# A helical minibinder against 7,8-dihydroneopterin aldolase

The starting design is an 81-residue minibinder that lays two helices against 7,8-dihydroneopterin aldolase, a folate-pathway enzyme from Actinomycetota. Every structure and binding outcome described here is computed, and none has been measured.

Target sequence: MADLIEIKGIKSFGFHGVFESENIKGQDFFVDVLLELDLTRASVTDDVTDTVNYAEITDLVVEEITGERVALIEKLAGRIATRIKVVFPQVATVSVTVHKPQAPVSAQVKDISVTITR

Starting design: SSESEEELEELEQALKNKKRVRRNAEERLRKVQEKIEEVREDPDGDEKELKRLEERERRIKRNIAEAERFIAEVRELIAQI

Modelled complex:
Amino acid sequence: MADLIEIKGIKSFGFHGVFESENIKGQDFFVDVLLELDLTRASVTDDVTDTVNYAEITDLVVEEITGERVALIEKLAGRIATRIKVVFPQVATVSVTVHKPQAPVSAQVKDISVTITR
Amino acid sequence: SSESEEELEELEQALKNKKRVRRNAEERLRKVQEKIEEVREDPDGDEKELKRLEERERRIKRNIAEAERFIAEVRELIAQI
Repeated sequence: MADLIEIKGIKSFGFHGVFESENIKGQDFFVDVLLELDLTRASVTDDVTDTVNYAEITDLVVEEITGERVALIEKLAGRIATRIKVVFPQVATVSVTVHKPQAPVSAQVKDISVTITR
Repeated sequence: SSESEEELEELEQALKNKKRVRRNAEERLRKVQEKIEEVREDPDGDEKELKRLEERERRIKRNIAEAERFIAEVRELIAQI
């Protein structure tokens, strides 16, 4: 079983969505990131260069939420996951969950989310 | 009319939200540019870190430019009301 870094609840305001009203008004999005990598060396050396800097991950996520609009949160999650793998090739697996709790659906829901693993 | 008043309120809110997003992106840009300068001036500076920072700078500038276009477009719509 691989070691994990988990970042939960990265909040930012974005304009993603299929409806024009979403693209104009925007809404809050929340992102969770789970990184699977080998932390054995970092856990012994206490050296930041032996791990992935979670501050850089959170900055990357905020930039993607506030960046180019997409229709689907599946696409947003995929874009984030792919960029993390490219920037940090030592990450074996990344799971990205995008939450859209204010999604304009007819039913009453607490949350809507999508998880993409790469 | 009341339809025009509702449209104006919606556009003003969109403008406010996008201006806030732009301001936050401008702050992130300044922080990235400051870090780039710090890494460039360090004789032991990490070239891989510098490349990551330069990529972020380019992306943030693109996001700011898009926000500015949106703001200008919305201002034009408001001016027509």

The binder's first helix runs across the target's Phe13, Phe15, Ile24 and Lys25, then reaches its Val62 and Thr66. The second helix faces a charged, largely helical surface that includes target Glu56, Asp59, Glu63 and Arg83. Each mutant is compared with the parent sequence, meaning the best design up to that point.

## Lys18→Glu

Following Lys18→Glu, predicted binding to the target is enhanced. Lys18, on the binder's first helix, rests against the target's loop residue Phe15. Glutamate keeps that contact and adds a salt bridge to target Arg69, so the gain probably comes from offering an acid to a basic neighbour. Elsewhere, binder Phe70 trades target Ile24 for Arg69, and binder Val21 loses touch with target Phe13. Glu18 is carried forward.

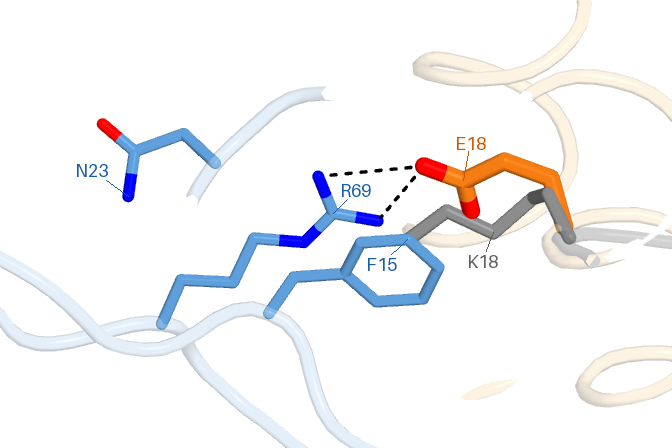
Lys18→Glu beside target Phe15, Asn23 and Arg69, with the old side chain in gray, the new one in orange and target residues in blue. Here and below, any dashes link polar atoms that lie close in one sampled model; a bond that most other predictions lack is treated as absent in the text.

## Ala14→Gly

Against the parent sequence, the Ala14→Gly mutant wins on predicted affinity. The alanine methyl on the first helix sits against target Ile24, whereas glycine only grazes Ile24 and Lys25. In exchange, binder Leu11 reaches target Ile24 and binder Asn17 reaches target Phe15. Glycine usually costs a helix some stability, but here removing the methyl may let the neighbouring residues settle closer. Gly14 joins Glu18 in the parent sequence.

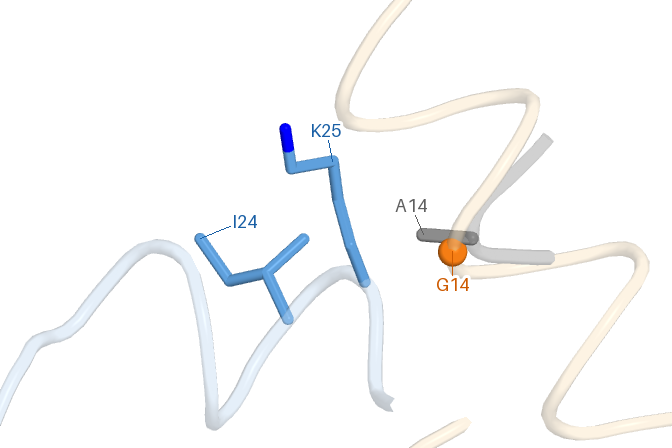
Ala14→Gly with target Ile24 and Lys25.

## Arg56→Lys

When it comes to Arg56→Lys, modelled binding gets worse. From the second helix, Arg56 lies along target Asp59 and Glu63 and forms salt bridges with both. Lysine holds only Asp59. Binder Arg52 also leaves target Val87 and Phe88, and binder Arg59 loses its bridge to target Glu64. Charge alone seems insufficient: the longer, forked arginine can span acids that lysine does not. Arg56 stays.

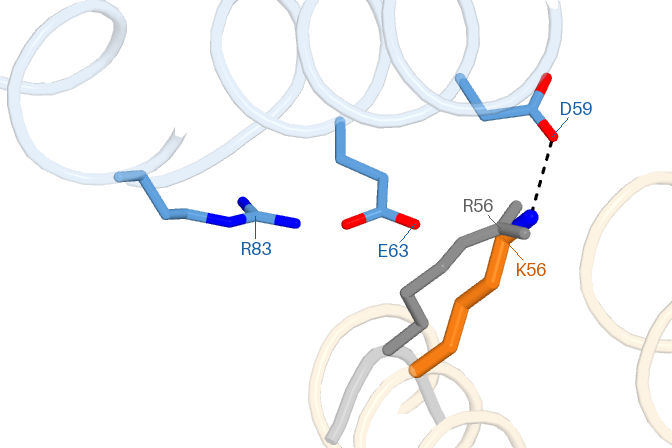
Arg56→Lys with target Asp59, Glu63 and Arg83.

## Asn17→Trp

Following Asn17→Trp, computed binding is reduced. Asn17, on the first helix, touches target Phe13 and Phe15 while hydrogen bonding to the backbone of target Lys25. Tryptophan retains only Phe13, and binder Leu11 comes away from target Ile24. The nearby phenylalanines might seem to invite a ring, but the small amide apparently fits better and satisfies a backbone group too. The change is dropped.

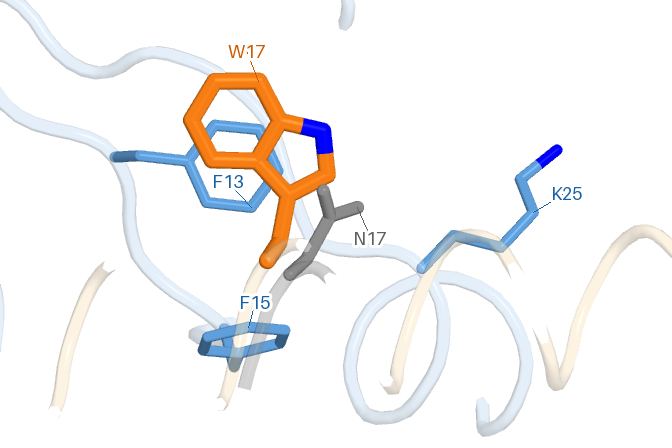
Asn17→Trp with target Phe13, Phe15 and Lys25.

## Asn63→Gln

Set against the parent sequence, Asn63→Gln loses heavily on predicted affinity. Binder Asn63, on the second helix, hydrogen bonds to the backbone of target Glu63. Glutamine keeps that bond, adds one to target Thr66 and touches target Gly67, although binder Arg52 slips off target Phe88. These contacts do not explain so large a loss; the extra methylene may simply be awkward to accommodate. Asn63 is retained.

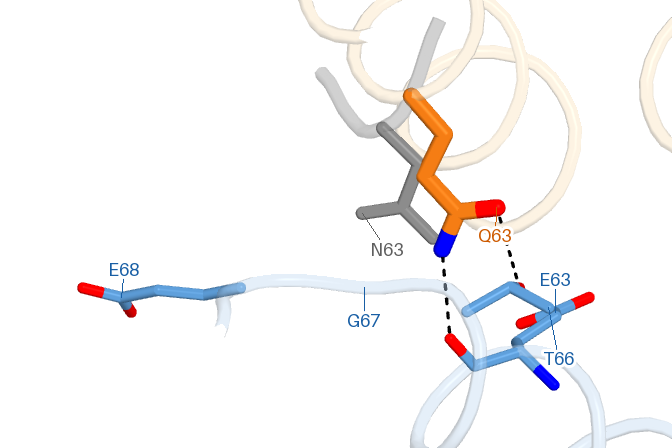
Asn63→Gln with target Glu63, Thr66, Gly67 and Glu68.

## Glu10→Asp

With Glu10→Asp, expected binding stays about where it was. In the parent sequence, this first-helix glutamate lies against target Ser21 and Lys25. The shorter aspartate gives up Ser21 but forms a salt bridge with Lys25, plausibly an even trade. Either acid serves, and Glu10 remains.

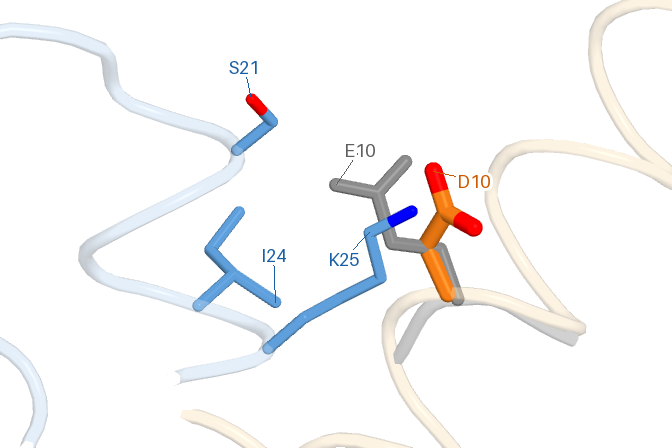
Glu10→Asp with target Ser21, Ile24 and Lys25.

## Val21→Tyr

Following Val21→Tyr, predicted binding is sharply reduced. Val21, on the first helix, nestles among target Phe13, Phe15 and Thr66. Tyrosine touches the same residues, and both it and binder Asn63 gain hydrogen bonds to the backbone of target Thr66. However, binder Asn17 loses target Phe15, and binder Arg52 loses target Val87 and Phe88. The ring is probably too bulky for this spot and disturbs the seating of both helices. Val21 stays.

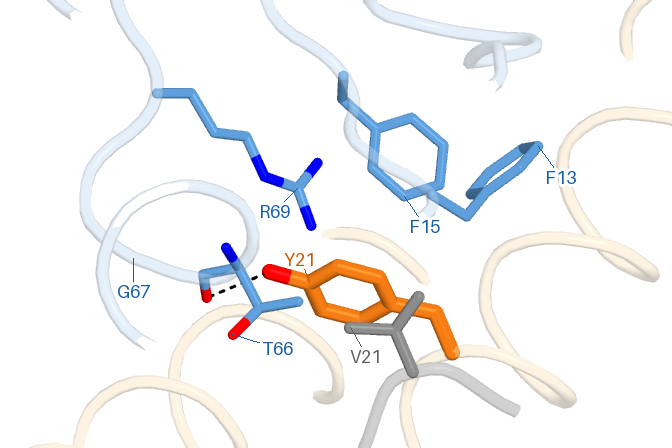
Val21→Tyr with target Phe13, Phe15, Thr66, Gly67 and Arg69.

## Asn17→Lys

Compared with the parent sequence, the Asn17→Lys mutant loses by a wide margin on modelled affinity. Like tryptophan, lysine keeps target Phe13 but gives up Phe15 and the hydrogen bond to the Lys25 backbone. That such different side chains lose the same contacts suggests that asparagine's size and bonding geometry matter. A positive charge near target Lys25 may add a further penalty. Asn17 is kept.

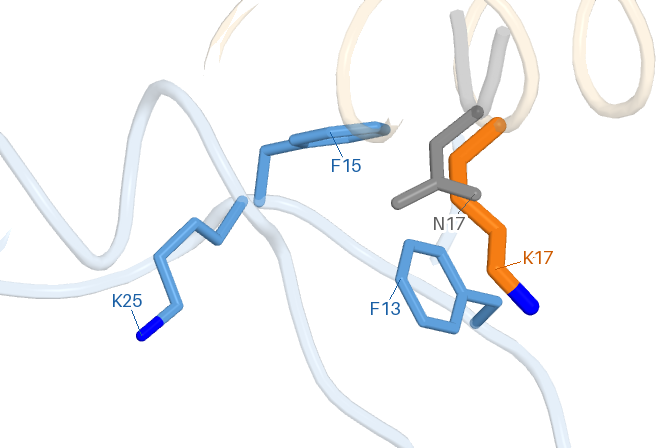
Asn17→Lys with target Phe13, Phe15 and Lys25.

## Phe70→Met

As for Phe70→Met, computed binding holds roughly steady. The second-helix ring leans on target Arg69, which methionine only brushes, but binder Glu66 takes up contact with that arginine and may compensate. Binder Arg52 loses target Phe88 here too, as it does in several poorer mutants, so that loss alone is unlikely to explain their results. Phe70 remains, though its ring seems dispensable.

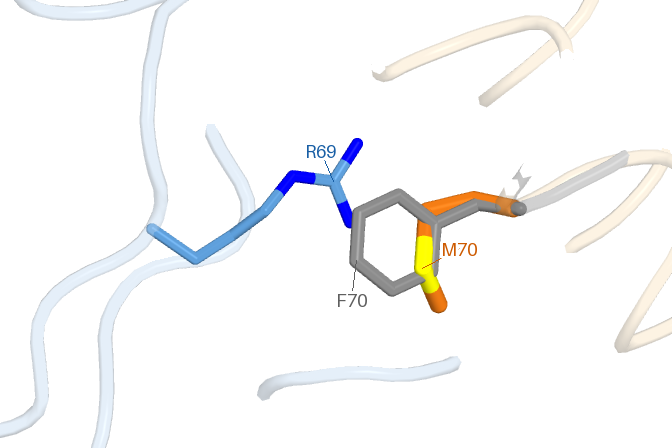
Phe70→Met with target Arg69.

## Gly14→Pro

Following Gly14→Pro, predicted binding is greatly reduced. Glycine sits lightly beside target Ile24 and Lys25, but the proline mutant cannot be placed reliably on the target, so its contacts are unknown. Proline lacks the backbone NH that a helix needs, and it probably distorts the first helix while adding bulk where even alanine is less favored. Gly14 stays.

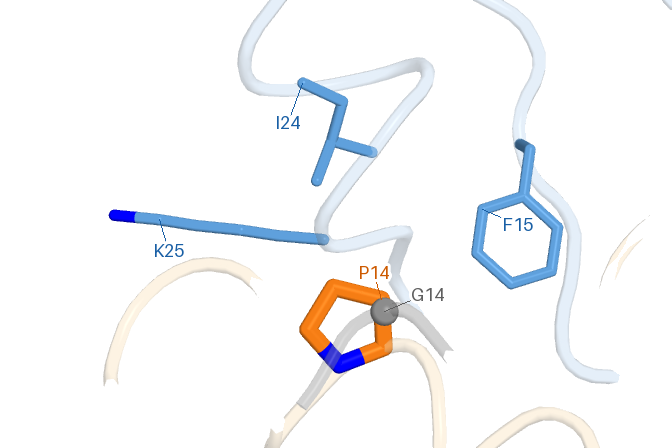
Gly14→Pro with target Phe15, Ile24 and Lys25.

## Arg59→Tyr

Against the parent sequence, Arg59→Tyr roughly ties on expected affinity. Binder Arg59, on the second helix, has mixed surroundings: it bridges to target Glu64 but presses against the like charge of target Arg83. Tyrosine removes that repulsion, lies against target Glu63, Glu64 and Arg83, and hydrogen bonds to Glu64. Binder Glu55 now pairs with target Arg83, while binder Glu66 meets target Glu68. The gains apparently just offset the lost salt bridge, and the change is not adopted.

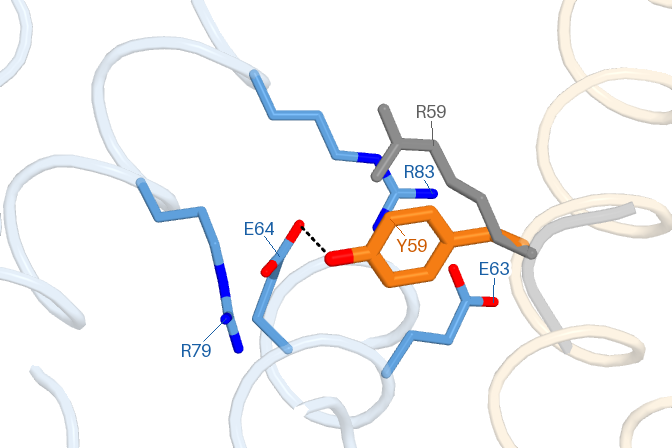
Arg59→Tyr with target Glu63, Glu64, Arg79 and Arg83.

## Arg56→Val

When it comes to Arg56→Val, modelled binding gets much worse. No dependable arrangement of the complex emerges for this mutant. Valine has neither the charge nor the reach to replace arginine's bridges to target Asp59 and Glu63. Together with the milder loss for lysine, this suggests that Arg56 anchors the second helix, and it is retained.

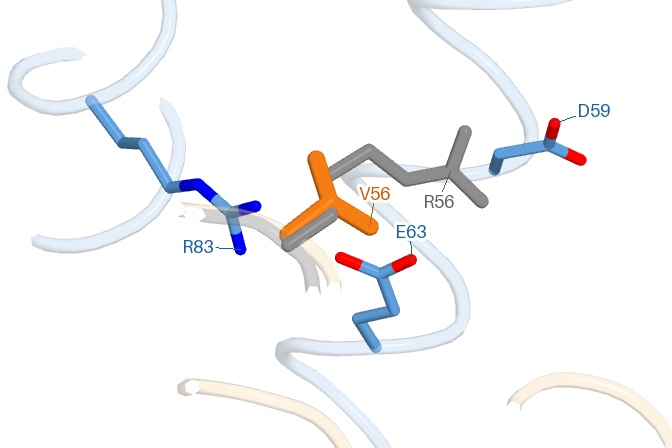
Arg56→Val, with the mutant laid onto the earlier design's pose, beside target Asp59, Glu63 and Arg83.

## Lys51→Gly

Following Lys51→Gly, predicted binding is essentially unaltered. Neither lysine nor glycine at this second-helix position makes lasting contact with the target, which probably explains the indifference. The parent sequence keeps Lys51.

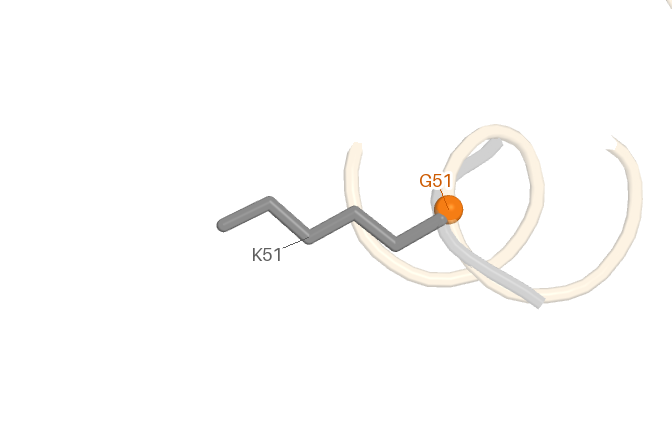
Lys51→Gly, with no target residue near enough to be drawn.

## Asn63→Gly

Next to the parent sequence, the Asn63→Gly mutant loses heavily on computed affinity. The hydrogen bond to the backbone of target Glu63 disappears, and glycine only skims target Glu68. A new salt bridge from binder Glu66 to target Arg69 does not make up for it. Since glutamine keeps the hydrogen bond and also fares badly, this position seems to need an amide of just asparagine's length. Asn63 stays.

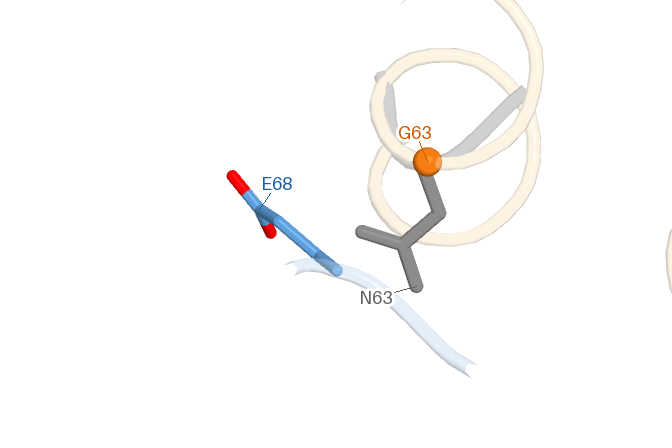
Asn63→Gly, with the old binder laid onto the new pose, beside target Glu68.

## Arg59→Trp

With Arg59→Trp, expected binding stays much the same. Tryptophan covers target Glu63, Glu64 and Arg83 and hydrogen bonds to the Glu63 backbone, while binder Glu55 again pairs with target Arg83. As with tyrosine, relief from the neighbouring positive charge and a broader contact surface seem only to balance the lost bridge to target Glu64. The change is set aside.

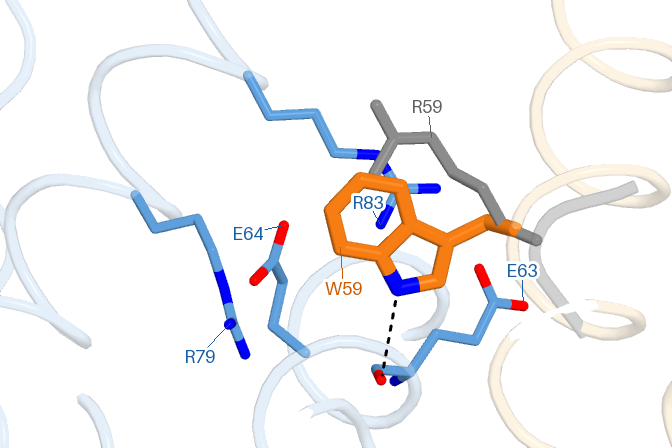
Arg59→Trp with target Glu63, Glu64, Arg79 and Arg83.

## Arg59→Val

Following Arg59→Val, predicted binding is enhanced. Valine gives up the bridge to target Glu64 and touches only target Arg83, now without repulsion. Binder Glu55 pairs with that arginine, and binder Glu66 meets target Glu68. Tyrosine brings the same neighbouring contacts and only ties, so they cannot be the whole explanation. A compact side chain may remove the charge conflict without crowding the target's acids. Val59 is carried forward.

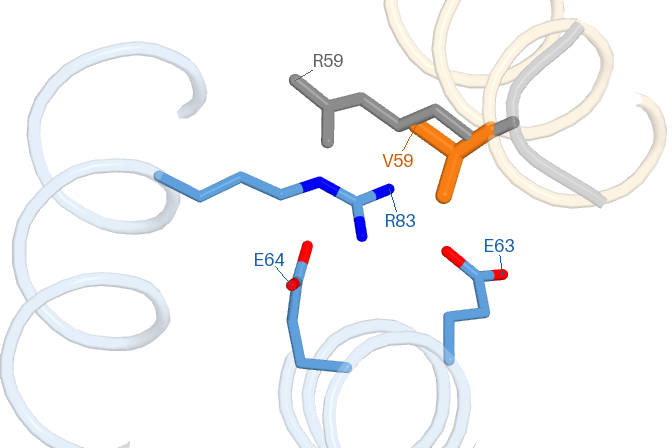
Arg59→Val with target Glu63, Glu64 and Arg83.

## The resulting design

The best design overall is Ala14→Gly/Lys18→Glu/Arg59→Val. Its interface is modelled with confidence, and it is predicted to bind far better than the starting design.

Final sequence: SSESEEELEELEQGLKNEKRVRRNAEERLRKVQEKIEEVREDPDGDEKELKRLEERERVIKRNIAEAERFIAEVRELIAQI

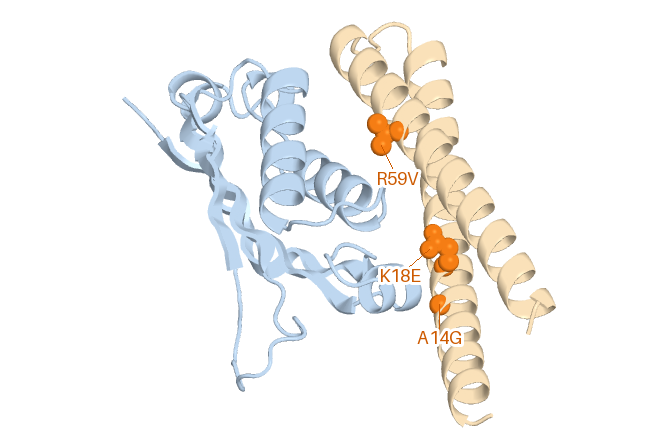
The whole final complex, with the target in pale blue, the binder in pale orange and the side chains that differ from the start as orange spheres.

## What this target wants from a binder

Along the binder's first helix, the predictions favor a close fit with modest side chains. They prefer glycine at 14 beside target Ile24, asparagine at 17 for the target's Lys25 backbone, and valine at 21 against target Phe15 and Thr66. An acid at 18 complements target Arg69.

On the second helix, they favor arginine at 56 to span target Asp59 and Glu63, and asparagine at 63 for the target's Glu63 backbone. A small, uncharged residue at 59 suits target Arg83, which then pairs with binder Glu55. Binder Arg28 and Arg52 also contact the target but are untested, while positions 10, 51 and 70 tolerate the changes tried.

The predictions argue against proline at 14, larger side chains at 17 or 21, a shorter one at 56, and either lengthening or removing the amide at 63. Extra contacts alone are a poor guide here, since several mutants gain hydrogen bonds without any gain in predicted affinity.